Target, a nuclease from Sphingomonadales (possibly a single domain of it): MAIIPALTLFVCTPVAVYDGDGPIWCAEGPKIRLAGIAAREMDGTCRDNQPCPAVSAERSRDHLVSLVGKRTGALPTGHVKVTGPALKCASTGSAGGDRTGAWCVSPKFGDLSCAMVRAGMALRWDKFWKHHKCR

Starting binder, an 84-residue minibinder: GSSSSSSSLDARLAAAKAYQAQFKRQMRDFKREVRRGNSRSGPYFMFDADETQEEQLEQIRAFEAEMDDFIEGRMEEIRERRAQ

Predicted starting complex, target first:
Amino acid sequence: MAIIPALTLFVCTPVAVYDGDGPIWCAEGPKIRLAGIAAREMDGTCRDNQPCPAVSAERSRDHLVSLVGKRTGALPTGHVKVTGPALKCASTGSAGGDRTGAWCVSPKFGDLSCAMVRAGMALRWDKFWKHHKCR
Amino acid sequence: GSSSSSSSLDARLAAAKAYQAQFKRQMRDFKREVRRGNSRSGPYFMFDADETQEEQLEQIRAFEAEMDDFIEGRMEEIRERRAQ
Repeated sequence: MAIIPALTLFVCTPVAVYDGDGPIWCAEGPKIRLAGIAAREMDGTCRDNQPCPAVSAERSRDHLVSLVGKRTGALPTGHVKVTGPALKCASTGSAGGDRTGAWCVSPKFGDLSCAMVRAGMALRWDKFWKHHKCR
Repeated sequence: GSSSSSSSLDARLAAAKAYQAQFKRQMRDFKREVRRGNSRSGPYFMFDADETQEEQLEQIRAFEAEMDDFIEGRMEEIRERRAQ
């Protein structure tokens, strides 16, 4: 649907997750690619010019699901359905297609990109972390 | 490249400050409802059934701290872009 302009703060109520760096589908419309991290693609590969973590795509995705909420099912598209509290996000602009790149804070787990890296479920994509710090 | 101008960055900085103030007000109001015993599933929280009121308030305060750091980081980014 709509791409949120860069540096704009917005809310994402998560309803679905595809892989370890997203997209996270928001009830409000946006589809979030988590900023600053890279996870394996669901086909087991890594994209060129991205960090490539050893952890499987499925394990990375399942961890992100646990950070955003509870698994409630699956969609025919391959997304894991979730229910969880609203995320507070800041856009980094377009992430390709209809996706918004964003840093997002979970009320329970803090910044999601930081949490994924801390857990070893994604790698930092260092060029994106100049102005973003973890607690 | 960057498409932001100095006046656009000033507007974004002001919006971030307004957002921070609004967020603090929302959390103050939510804490008041929790203290009244009206803890509810909302856009911000999914409290566990066995959590005490104090545990719920601690989660809200932790979220406030995370959001303060988050918004300050975004404002720092805006200020640095403005200085370029």

The site comprised target strand residues, including Leu7 to Val11, Lys88 to Ala90, Trp103 and Val105, and loop residues such as Pro107, Lys108, His131 and Arg135. The binder met it with two helices and the loop between them. Nothing was measured in the laboratory: every structure and every effect described here came from computation. Each design was made from, and compared with, the best one so far, called the parent.

The first design carried p.Arg12Glu/p.Phe63Glu/p.Glu66Asp/p.Arg81Leu. In helix 1, Arg12 had rested on target Leu7. In helix 2, Phe63 had covered target Lys88 and Val105 to Pro107, Glu66 had met target Gly110 and Arg135, and Arg81 had grazed target Leu7. The modelled interaction became much weaker, with no reliable placement of the binder. A charge on the largely nonpolar patch beneath position 63 was a plausible cause, although the four swaps could not be separated.

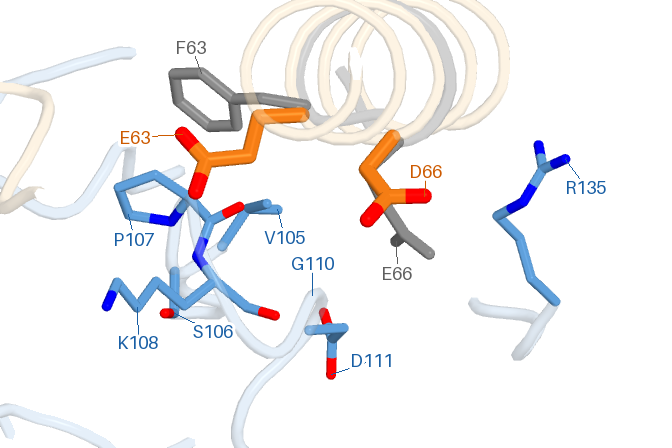
Swaps p.Phe63Glu/p.Glu66Asp overlaid on the parent's pose near target Val105 to Lys108 and Arg135, with old side chains gray, new ones orange and target residues blue. In every panel, a dashed line is a polar contact in that particular model; the text goes by what most predictions agree on, which may be fewer bonds.

The next design changed the same Phe63 alone, with p.Phe63Lys. The calculation strongly disfavored it and again found no dependable binding mode. Lysine probably lacked the flat surface needed to cover target Val105 and Pro107, and it brought a positive charge close to target Lys88.

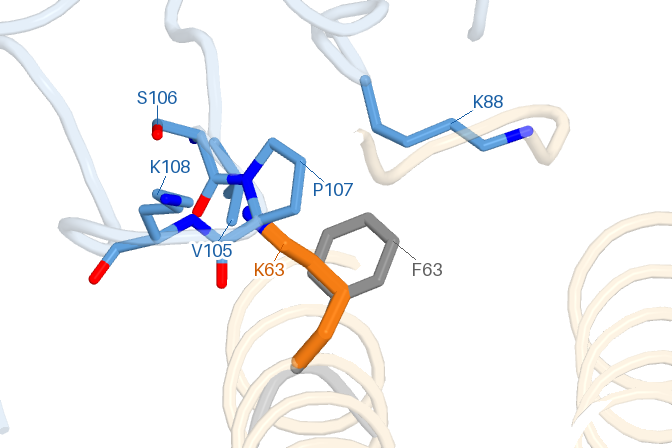
Swap p.Phe63Lys overlaid on the parent's pose, with target Lys88 and Val105 to Lys108.

With p.Arg74Ala, helix 2 gave up a side chain that had touched target Ala90 and hydrogen-bonded to target His132 and the His131 backbone. This was expected to hurt. Ala74 only brushed target Leu9, and binder Phe70 and Glu77 lost contact with the histidines. A methyl group was presumably too small to replace either the packing or the hydrogen bonds.

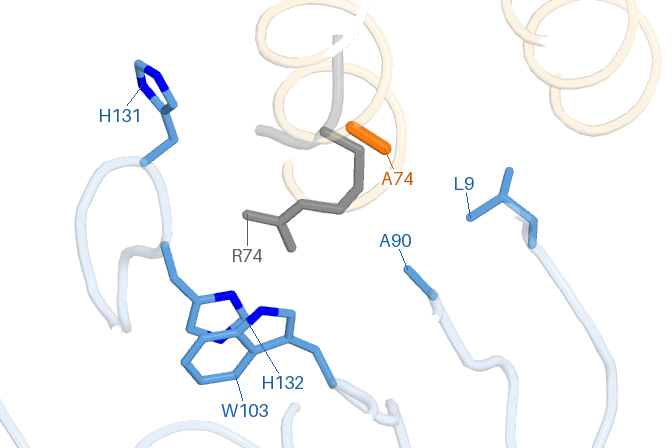
Swap p.Arg74Ala, with target Leu9, Ala90, His131 and His132.

Swap p.Phe70Tyr added a hydroxyl to a helix 2 ring seated among target Lys88, Cys89, Ala90, Trp103, Val105 and His132. The modelled interface deteriorated sharply, and the binder's position became uncertain. This mostly hydrophobic pocket may have offered the hydroxyl neither room nor a suitable partner.

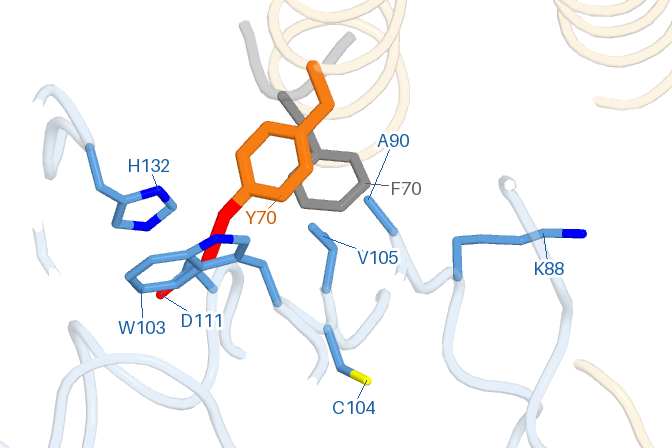
Swap p.Phe70Tyr, with target Lys88, Ala90, Trp103, Val105 and His132.

Conversely, p.Tyr19Phe removed a hydroxyl in helix 1, where Tyr19 had leaned on target Leu9 and hydrogen-bonded to target Lys88. The modelled interaction became much stronger, and this design became the parent. Phe19 lay across target Leu9, Phe10, Val11 and Lys88, while binder Phe70 also reached target Leu9. The ring apparently settled further onto the nonpolar strand, which outweighed the lost hydrogen bond.

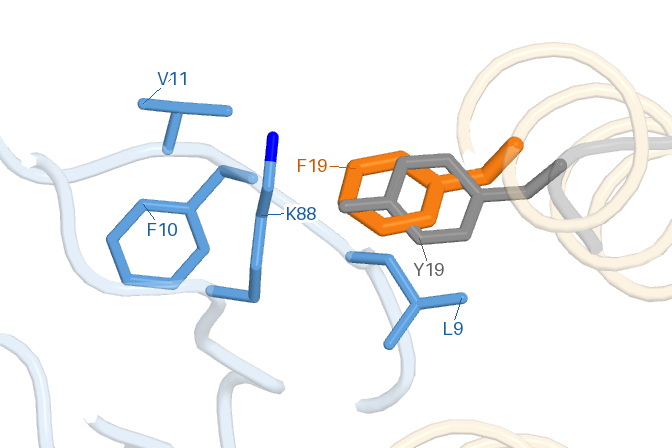
Swap p.Tyr19Phe, with target Leu9, Phe10, Val11 and Lys88.

Next came p.Phe23Leu/p.Glu66Lys/p.Glu76Pro/p.Glu80Gln. Phe23 in helix 1 had contacted target Lys88. In helix 2, Glu66 had bonded to target Arg135 and the Asp111 backbone, Glu76 had skimmed target His131, and Glu80 had engaged target Lys130 and His131. The set was strongly disfavored by the calculation and yielded no trustworthy complex. Reversing a charge beside target Arg135, removing the salt bridge to target Lys130 and placing proline within a helix could each have contributed.

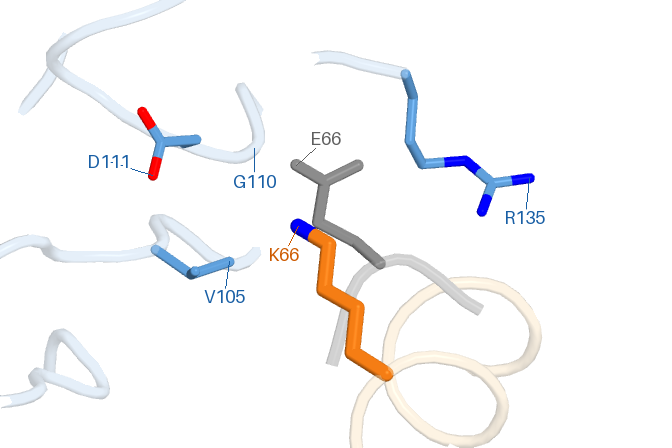
Swap p.Glu66Lys overlaid on the parent's pose, with target Val105, Gly110, Asp111 and Arg135.

Another design combined p.Gln26Glu/p.Ala65Glu/p.Phe70Leu/p.Arg74Asn. Gln26 in helix 1 had hydrogen-bonded to target Lys88, and Ala65 in helix 2 had just reached target Arg135. Phe70 had filled the pocket at target Trp103, and Arg74 had bonded to the target histidines. The modelled interface improved, and all four swaps were carried forward. Glu26 and Glu65 formed salt bridges with target Lys88 and Arg135, respectively. Leu70 kept most of the pocket contacts, while Asn74 lay against target Leu7 and Leu9 and hydrogen-bonded to the Leu7 backbone. Charge pairing and the new backbone bond may both have helped, but no swap was tested alone.

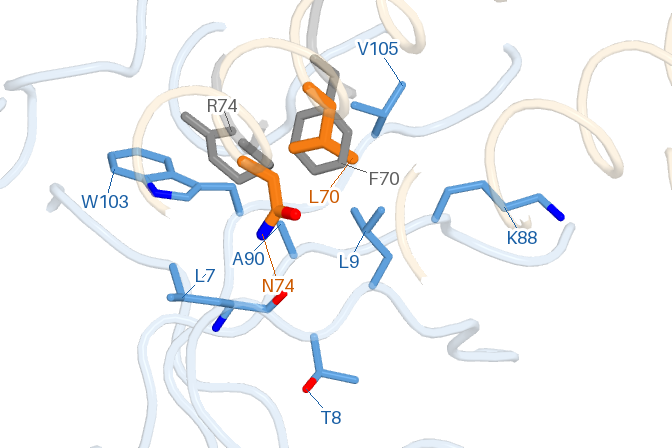
Swaps p.Phe70Leu/p.Arg74Asn, with target Leu7, Leu9, Ala90, Trp103 and Val105.

In p.Met46Gly/p.Asp69Ser/p.Asn74Lys/p.Ile78Leu, the affected residues were loop Met46, which had grazed target Lys108; Asp69, which had paired with target Arg135; and Asn74 and Ile78, both against target Leu7. These swaps were expected to hurt badly, and no convincing arrangement of the two proteins emerged. Lysine may have been unable to reproduce asparagine's short-range backbone bond, and glycine may have loosened the loop, though the cause remained unresolved.

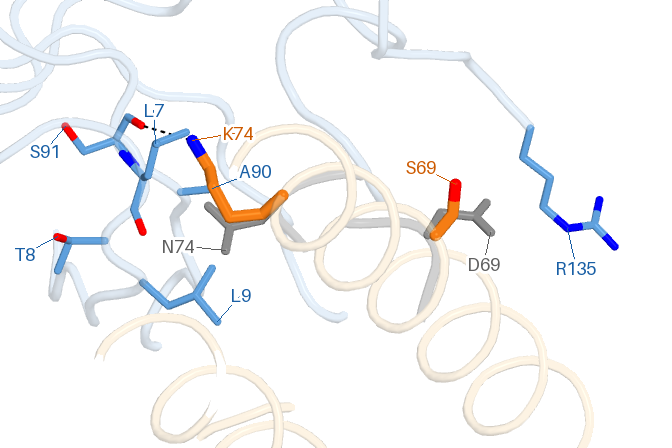
Swaps p.Asn74Lys/p.Asp69Ser, with target Leu7, Leu9, Ala90 and Arg135.

The Asp69 swap recurred in p.Gln20Glu/p.Gln59Glu/p.Glu65Ala/p.Asp69Ser. Gln20 in helix 1 had made no lasting contact, Gln59 in helix 2 had brushed target Pro107 and Lys108, and both acidic residues had paired with target Arg135. The modelled interaction was essentially unchanged, so the parent was kept. Positions 20 and 59 gained nothing, and both salt bridges vanished, but binder Glu66 now paired with target Arg135. Neighboring acids therefore seemed able to stand in for one another.

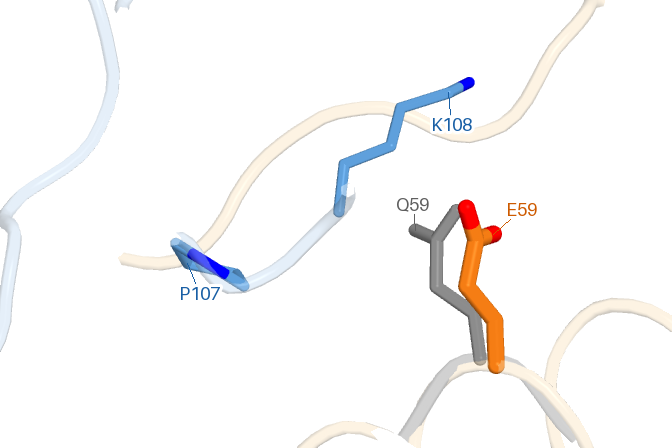
Swap p.Gln59Glu, with target Pro107 and Lys108.

Swap p.Phe45Met replaced a loop ring that had made only glancing contact with target Pro85. The calculation favored it, and it entered the parent. Met45 had no persistent target contact in this model. Binder Leu70 gained contact with target Lys88, while binder Asn74 and Glu80 each lost an interaction. These shifts did not explain the gain.

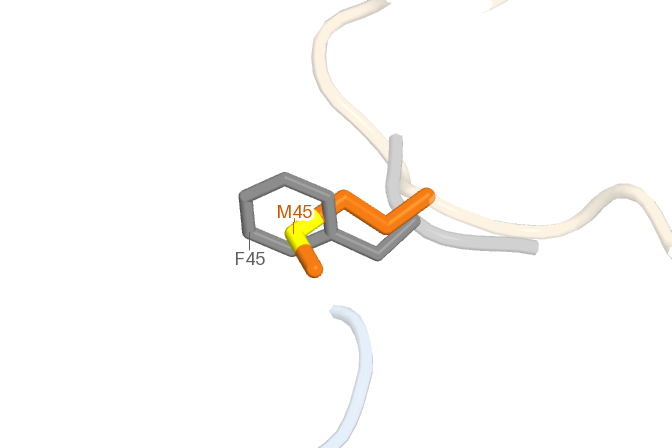
Swap p.Phe45Met, with no target residue near enough to be drawn.

Also in the loop, p.Ser39Thr altered a residue that had not engaged the target. The calculation was indifferent, and the parent stayed. Thr39 likewise remained clear of the interface, where an extra methyl group presumably mattered little.

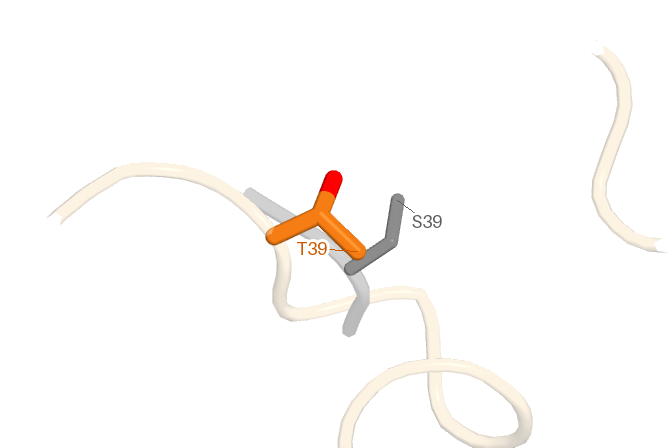
Swap p.Ser39Thr, with no target residue within drawing range.

With p.Phe19Leu, an aliphatic side chain replaced the ring spanning target Leu9 to Val11 and Lys88. The modelled interaction weakened greatly. Leu19 reached only target Leu9, and the salt bridge from binder Glu26 to target Lys88 disappeared. Taken with the tyrosine result, this suggested that the strand needed a broad ring without a polar tip.

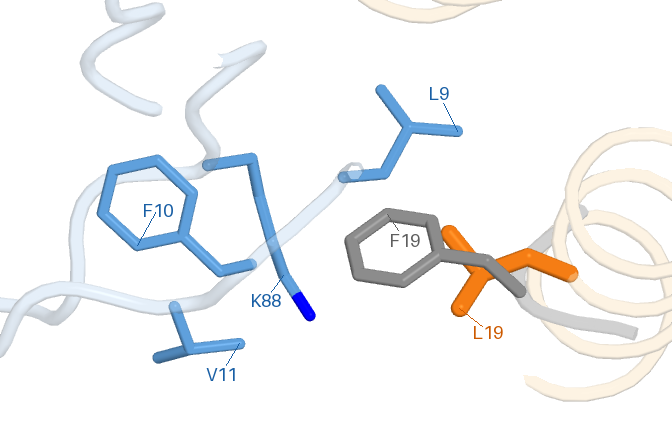
Swap p.Phe19Leu, with target Leu9, Phe10, Val11 and Lys88.

A further design carried p.Arg12His/p.Ala16Ser/p.Pro43Lys/p.Phe63Tyr. Arg12 had touched target Leu7 and hydrogen-bonded to the target Ala6 backbone, and Ala16 in helix 1 had skimmed target Leu9. Loop Pro43 had lacked a stable contact, while Phe63 had covered target Val105 to Pro107. The combination was expected to help and became the parent. His12 preserved the arginine's contacts, Ser16 stayed marginal and Lys43 made no lasting contact. Tyr63 retained the ring packing and added a hydrogen bond to target Lys88. That bond was a plausible source of the gain, although this swap was never isolated.

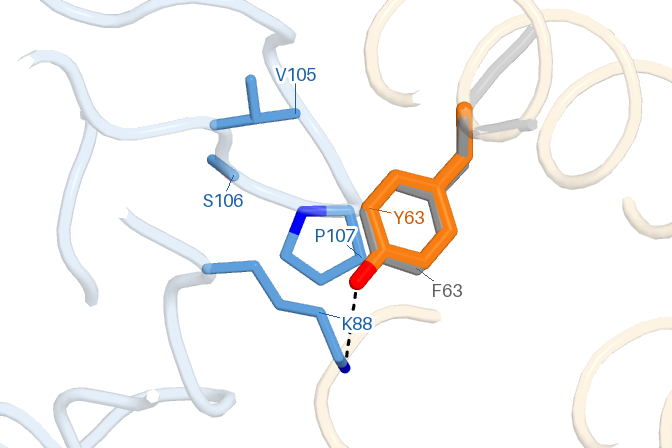
Swap p.Phe63Tyr, with target Lys88, Val105, Ser106 and Pro107.

Swap p.Glu76Asn removed a helix 2 charge that had no regular partner on the target. The modelled interface neither improved nor deteriorated appreciably, and the swap was not retained. Asn76 was similarly unengaged. Binder Glu80 lost its hydrogen bond to target His131, suggesting that this peripheral bond contributed little.

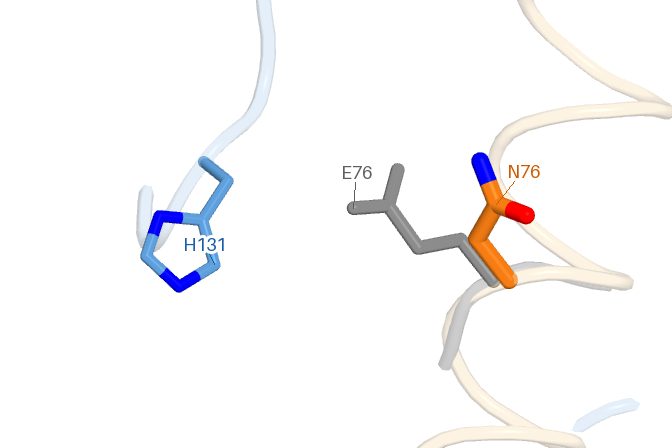
Swap p.Glu76Asn, with target His131.

Early in helix 1, p.Leu9Arg replaced the binder's own Leu9, which had lightly touched target Leu7. The calculation disfavored the change. Arg9 found no steady partner, binder His12 lost its packing against target Leu7, and binder Met45 shifted from target Gly84 and Pro85 to Pro107. A charge at this hydrophobic edge may have disturbed how the binder sat.

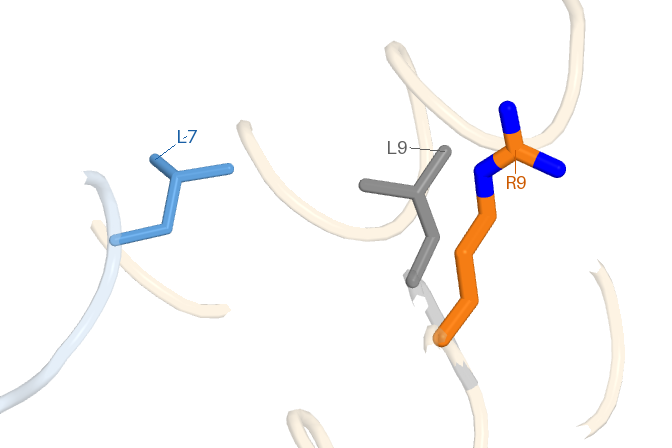
Binder swap p.Leu9Arg, with target Leu7.

Swap p.Tyr63Val removed the ring that had covered target Val105 to Pro107 and bonded to target Lys88. The modelled interface deteriorated severely. Val63 instead contacted target Pro107, Lys108 and Gly110, and the binder's loop contacts rearranged around target Lys108. Valine was probably too short to span the patch, and its β-branching also suits helices poorly. Like the charged replacements, it pointed to a need for an aromatic ring.

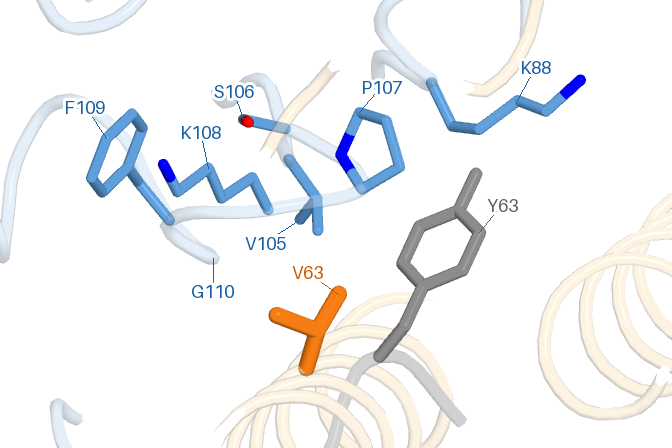
Swap p.Tyr63Val, with target Lys88 and Val105 to Gly110.

The best design overall was thus the one formed by adding p.Arg12His/p.Ala16Ser/p.Pro43Lys/p.Phe63Tyr. It also retained p.Tyr19Phe, p.Gln26Glu/p.Ala65Glu/p.Phe70Leu/p.Arg74Asn and p.Phe45Met. Its modelled interaction was much stronger than that of the starting binder, and its interface was predicted with confidence.

Final binder: GSSSSSSSLDAHLAASKAFQAQFKREMRDFKREVRRGNSRSGKYMMFDADETQEEQLEQIRAYEEEMDDLIEGNMEEIRERRAQ

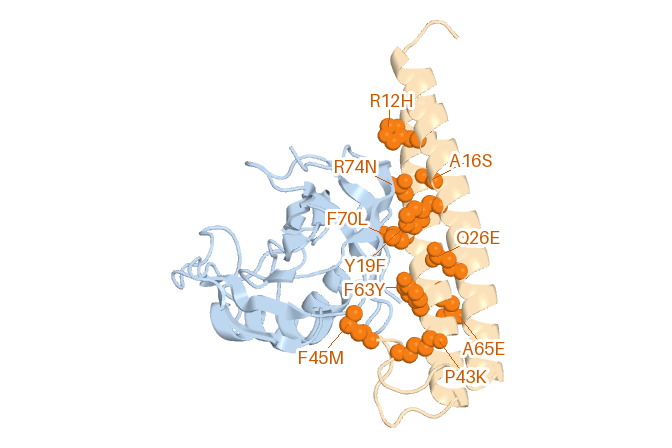
The whole final complex, with the target pale blue, the binder pale orange and side chains differing from the start as orange spheres.

Overall, the predictions favored a hydrophobic core resting on binder positions 19, 63 and 70. Position 19 did best with phenylalanine over target Leu9 to Val11. Position 63 called for an aromatic ring over target Val105 to Pro107, with tyrosine also able to bond to target Lys88. Position 70 accepted phenylalanine or leucine in the pocket at target Ala90, Trp103 and Val105. Binder Phe23 and Met67 added contact with target Lys88, and binder His12, Ile78 and Arg81 surrounded target Leu7.

Around that core, the favored designs had a hydrogen-bonding residue at binder position 74, asparagine in the best, methionine rather than phenylalanine at 45, and at least one acid near target Arg135. Binder positions 39 and 76 tolerated the mild swaps tried. The predictions argued against tyrosine or leucine at binder position 19, lysine or valine at 63, tyrosine at 70, alanine at 74 and arginine at 9. Glutamate at 63, lysine at 66 or 74, and proline in helix 2 were also suspect, though each was seen only alongside other swaps.